User: The target is the general stress protein of Imtechella halotolerans: MGLMDSLFGKSTQSSDFPWVALQNEAQIAELELESQTSLVVVFKHSTRCGISRSVLNRFERAYDHSLQGITFYYLDILAHRSISNALAERYEVWHESPQLLAIRNATVVSHSSHYDIEAANLQALIPTR

The starting design is a 63-residue minibinder: PPLSELSREERRRARRVFRRYIREKRRHGGNYRRILRAFSPEEQELLRYLQDNYWYYYFDEEP

Predicted starting complex, target first:
């Protein structure tokens, strides 16, 4: 009865990954406010890039209960180029795709691109109580 | 512009700009301000385009 589902827990196999769509610039202020009390992640994804799709899928499958409390923003960089550019300018992280930004206290505390993106790396960035 | 619309010369230029970006990134870790200084606005736009389409990222040569 301990099937492969036990590796990811019930929450990681729900029908939805807990993405918040980042689709307007006002949300940048919201995510920065959230970052004062928790880790916030922005995942930049290109829908025209097979590697971006592959990395996104791997990231979603790696979700488990240890990452609860993180707010995950999804950014479609083709649909929202201005938001992507604003993030790169604001945090001074040159744009790559796919790219993950981990934000705490309105600063990028870690970023990774392409195959370096791993959900497990986020655990070390979660504030301890 | 889409890479499929570029001439052979323009695609060669895109590859050269991308190779230079990789070299600069290795030299200074891809620091945002150093990239701004090393590349013209036109080249910066080309770099963003290449990242979003990803096809040139792993290959130095095109057919």
């Amino acid at each position: 009865m301990g099937l492969m589902d036990s590796l990811f827990g019930k929450s990681t196999q729900s029908s939805d990954f807990p993405w918040v769509a980042l689709q307007n610039e006002a949300q940048i202020a919201e995510l920065e406010l959230e970052s004062q009390t928790s880790l916030v992640v922005v995942f930049k994804h290109s829908t025209r890039c097979g590697i971006s799709r592959s990395v996104l899928n791997r990231f979603e499958r790696a979700y488990d209960h240890s990452l609860q409390g993180i707010t995950f923003y999804y950014l479609d960089i083709l649909a929202h180029r201005s938001i992507s550019n604003a993030l790169a300018e604001r945090y001074e992280v040159w744009h790559e795709s796919p790219q993950l930004l981990a934000i705490r206290n309105a600063t990028v505390v870690s970023h990774s691109s392409h195959y370096d993106i791993e959900a497990a790396n986020l655990q070390a960035l979660i504030p301890t109580r | 512009p889409p890479l499929s619309e570029l001439s052979r010369e323009e695609r060669r230029r895109a590859r050269r700009v991308f190779r230079r970006y990789i070299r600069e990134k290795r030299r200074h870790g891809g620091n945002y301000r150093r990239i701004l200084r090393a590349f013209s606005p036109e080249e910066q736009e080309l770099l963003r385009y290449l990242q979003d389409n990803y096809w040139y990222y792993y290959f130095d040569e095109e057919p």

Where does it sit?

Model: On a largely loop-built surface around target W94, H95 and E96, bordered by a helix carrying R81, N85 and E89. All structures and outcomes here are computed, with effects judged from interface scores rather than experiments.

User: What does swapping binder R33 for lysine do?

Model: R33K ranks about the same, so the starting design remains the incumbent, the best so far. Arginine forms a salt bridge with target E92, whereas the shorter lysine only grazes it, suggesting that the bridge contributes little.

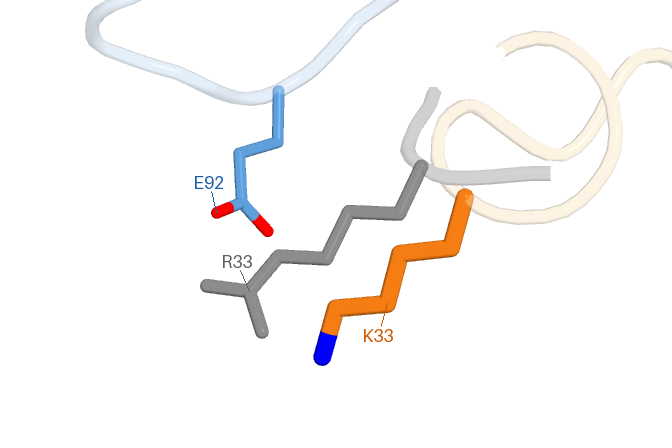
R33K beside target E92, with the old side chain gray, the new one orange and target residues blue. Here and below, any dashes link polar atoms that lie close in one sampled model; the text counts only contacts that most of the models share.

User: And Y32T?

Model: Y32T ranks far worse and is dropped. Tyrosine lies against target A88, E89, E92, V93 and W94, while the threonine candidate cannot be placed reliably. A small, branched side chain probably cannot cover that broad patch.

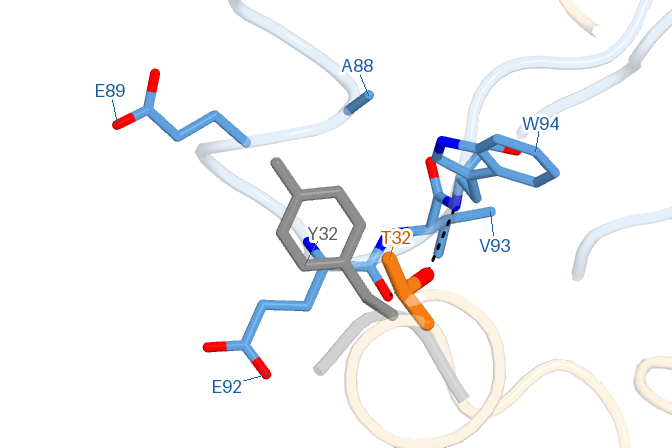
Y32T with target A88, E89, E92, V93 and W94.

User: What about Y58M?

Model: Y58M leaves the ranking essentially unchanged and is not kept. Neither side chain touches the target consistently.

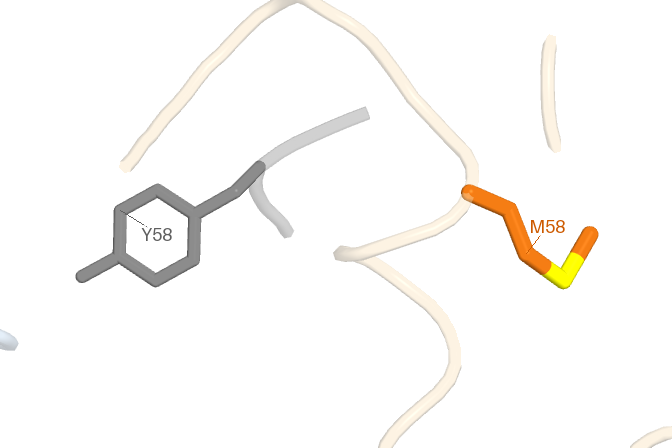
Y58M, with the old binder overlaid on the new pose and no target residue near enough to draw.

User: How does Y54D fare?

Model: Y54D is about level with the incumbent, which stays. Tyrosine rests against target C49, S97 and P98. Aspartate keeps the C49 contact and hydrogen-bonds to the target's G50 backbone, perhaps an even trade.

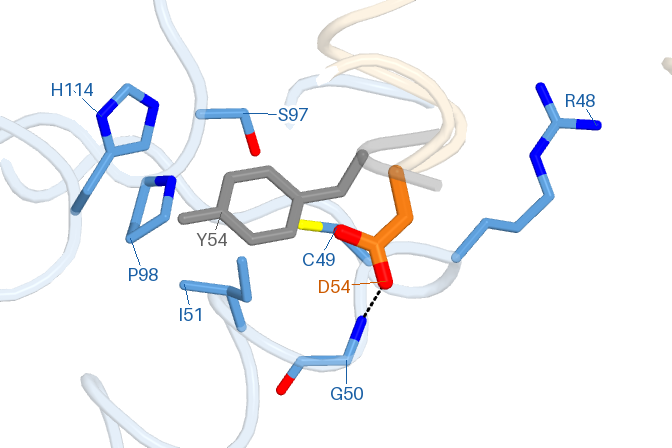
Y54D with target residues including C49, G50, S97 and P98.

User: And Y54G?

Model: Y54G is predicted to boost binding and becomes the incumbent. Glycine gives up the ring's packing and only brushes target C49, but binder Y56 gains a hydrogen bond to the target's S97 backbone. Since aspartate also removes the ring without benefit, glycine's flexibility may be what helps this loop settle. The Y56 bond is unlikely to be the whole explanation, as it also appears with R33K.

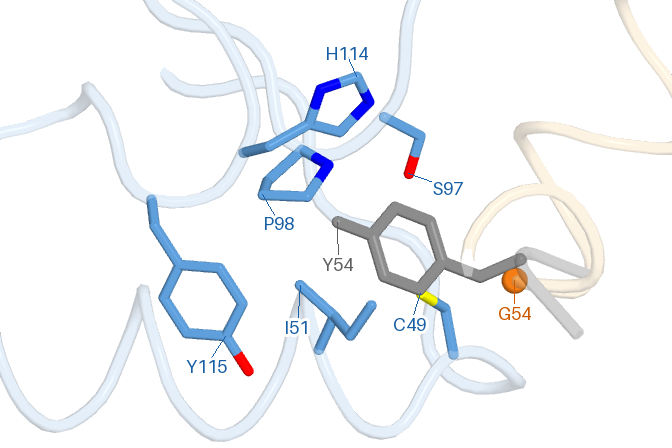
Y54G with target residues including C49, S97, P98 and H114.

User: What happens with N53D?

Model: N53D is computed to be strongly unfavorable and is discarded. Asparagine only skims target R48 and C49, and aspartate leaves the binder's placement uncertain. The contacts do not explain this, since a negative charge might be expected to suit the nearby arginine.

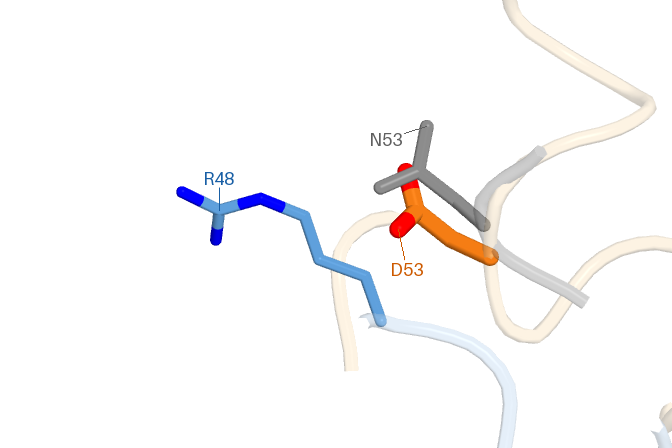
N53D overlaid on the earlier design's pose, beside target R48.

User: What about G30L?

Model: With G30L the modelled interaction gets stronger, and the swap joins Y54G in the incumbent. Glycine in this binder loop hardly reaches target W94. Leucine nestles against target V93, W94, E96 and H111, and its backbone hydrogen-bonds to that of W94. Binder Y32 also gains a backbone bond to target E92, and binder R48 gains hydrogen bonds to target S84 and H95. The nonpolar side chain plausibly fills unused space and steadies the surrounding interface.

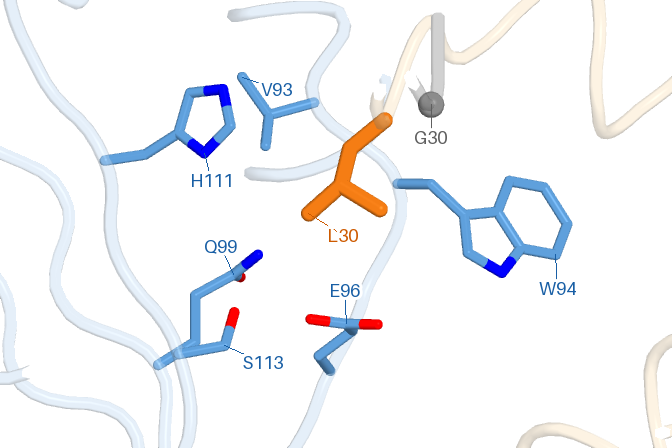
G30L with target residues including V93, W94, E96 and H111.

User: How does Y32L compare?

Model: Y32L is inferior by the score, so tyrosine stays. Leucine retains target E89, E92 and W94 but loses A88 and V93, while binder L30 and L36 lose their packing against W94. Together with threonine's result, this suggests the patch needs the ring's breadth, which leucine only partly supplies.

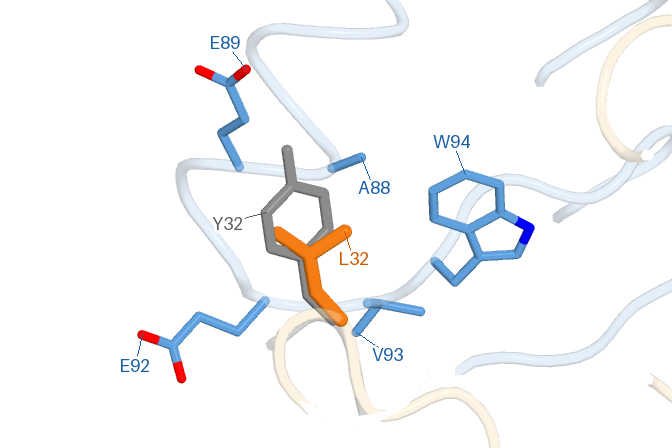
Y32L with target A88, E89, E92, V93 and W94.

User: And R48K on the binder?

Model: R48K is computed to be roughly neutral and is not adopted. Arginine hydrogen-bonds to target S84, N85 and H95 but sits near the similarly charged R81. Lysine keeps the N85 bond and leans on target W94 and H95, while R81 switches its salt bridge from binder E45 to D52. The gains and losses may cancel.

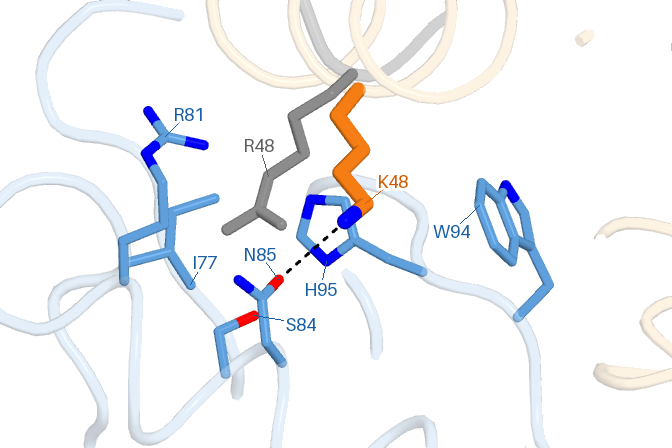
R48K with target residues including R81, S84, N85, W94 and H95.

User: What does E61Q do?

Model: E61Q makes no appreciable difference to the ranking, and the incumbent stands. Neither residue has a lasting target contact from this loop, although contacts rearrange around binder R48 and D52.

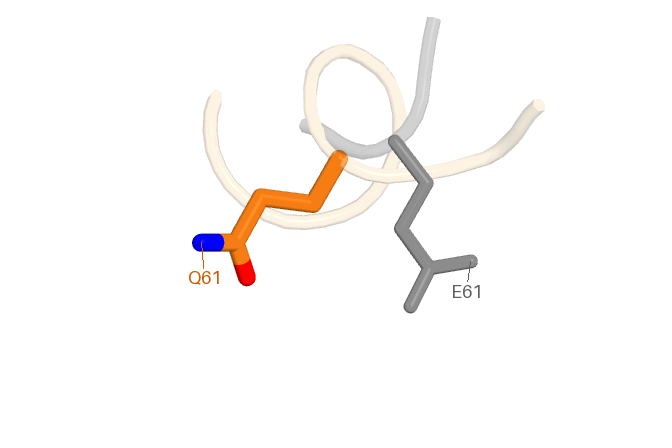
E61Q, with no target residue near enough to draw.

User: What about L36R?

Model: The L36R candidate ranks alongside the incumbent without replacing it. Leucine rests on target W94, which arginine scarcely touches. That contact seems dispensable, as several other neutral candidates also lose it.

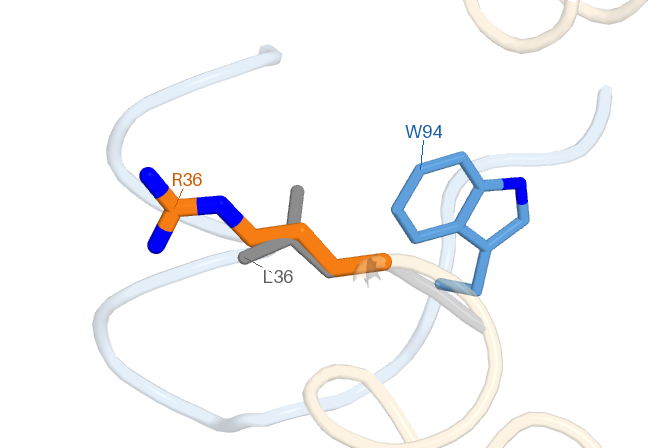
L36R beside target W94.

User: And D52Y?

Model: D52Y is predicted to diminish binding sharply and is rejected. Aspartate fits against target I77 and L78 and hydrogen-bonds to H95. Tyrosine keeps the I77 contact and a backbone bond to target S46, but lies against R81 and H95 and bonds to N85 instead. Binder E45 also loses its salt bridge to R81. The position probably suits a compact acid that can accept a hydrogen bond from the histidine.

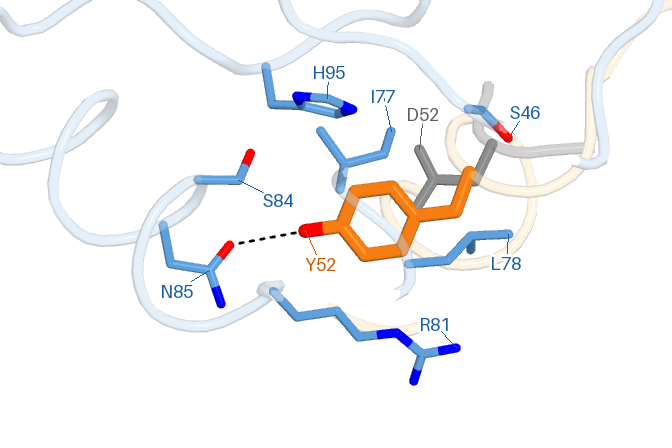
D52Y with target residues including S46, I77, L78, R81, N85 and H95.

User: How does I35E fare?

Model: I35E is far inferior by the score, so isoleucine remains. It presses against target W94, whereas glutamate yields no dependable arrangement of the complex. Burying a charge against that large aromatic surface is likely costly.

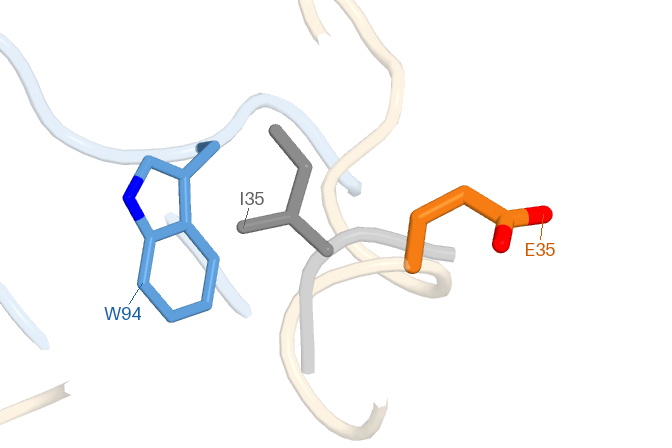
I35E overlaid on the earlier design's pose, beside target W94.

User: What about binder R48V?

Model: R48V leaves the modelled interaction about as strong, and the incumbent is unchanged. Valine touches target H95 but makes none of arginine's hydrogen bonds, and target R81 again pairs with binder D52 in place of E45. With lysine also tolerated, arginine's network seems to offer little net benefit.

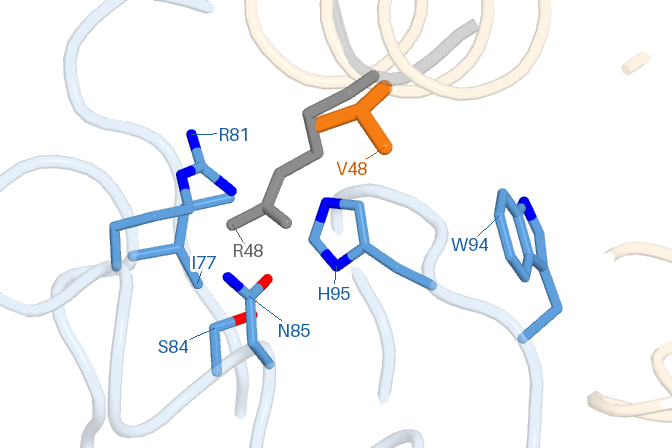
R48V with target residues including R81, S84, N85 and H95.

User: And Q51Y?

Model: Q51Y ranks much worse and is set aside. Glutamine lies against target E96 and hydrogen-bonds to H114 and the S97 backbone. With tyrosine, no trustworthy placement emerges, perhaps because a rigid ring cannot fit this polar niche or reproduce the amide's bonds.

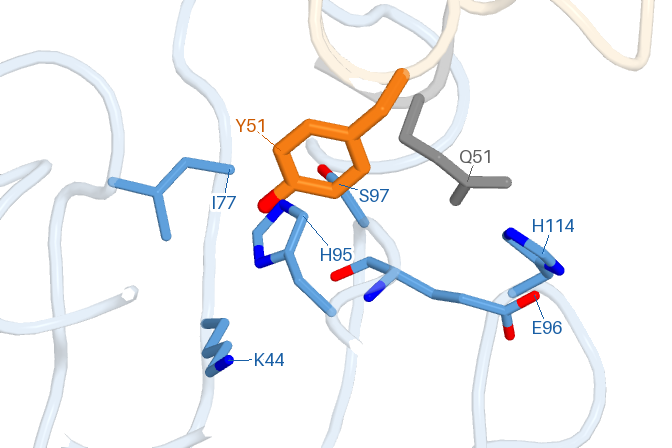
Q51Y overlaid on the earlier design's pose, with target residues including E96, S97 and H114.

User: What does Y21R do?

Model: With Y21R the modelled interaction gets much weaker, so tyrosine is retained. Its ring meets target W94 and its hydroxyl bonds to E96, whereas arginine holds no stable contact. The binder shifts, losing K25's salt bridge to target E96 and L30's backbone bond to W94. New contacts, including binder I22 with target W94, apparently cannot compensate, suggesting that Y21 helps set the binder's orientation.

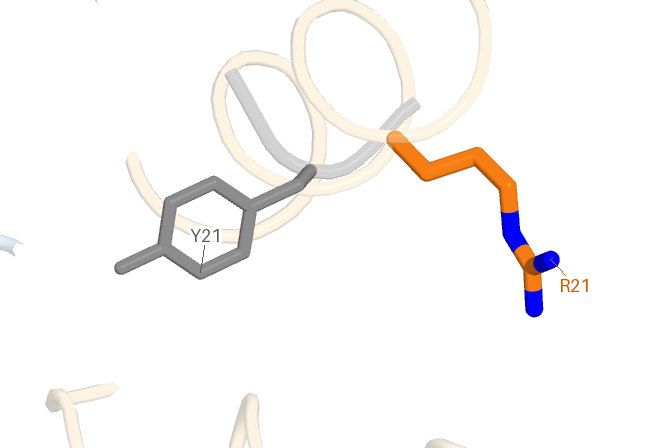
Y21R, with the old binder overlaid on the new pose and no target residue near enough to draw.

User: Which design is best overall?

Model: The one carrying Y54G and G30L, which ranks far better than the start and has a confidently predicted interface: PPLSELSREERRRARRVFRRYIREKRRHGLNYRRILRAFSPEEQELLRYLQDNGWYYYFDEEP

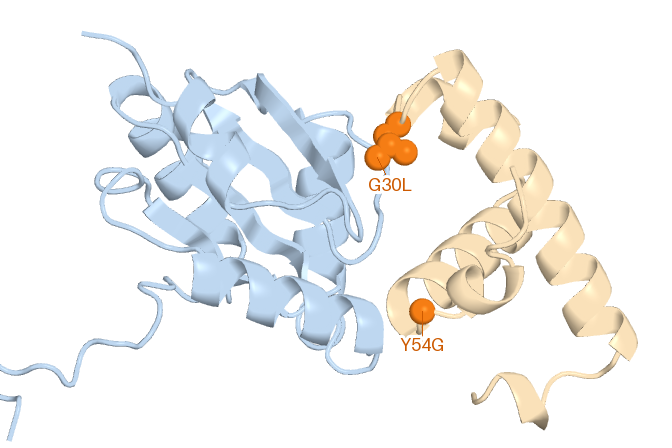
The final complex, with the target pale blue, the binder pale orange and the G30L and Y54G changes as orange spheres.

User: What does this target want from a binder?

Model: The predictions favor aromatic and nonpolar side chains around target W94: tyrosines at binder positions 21 and 32, leucine at 30 and isoleucine at 35. Beside that cluster they favor well-fitted polar groups, with binder Q51 bonding to target S97 and H114, and binder D52 to target H95. Just beyond, they prefer asparagine to aspartate at binder position 53, and glycine at 54.

Binder positions 33, 36, 48, 58 and 61 tolerate the swaps tried, even where salt bridges or hydrogen bonds disappear. The predictions argue against shrinking position 32, introducing charge at 21, 35 or 53, and putting bulky rings at 51 or 52.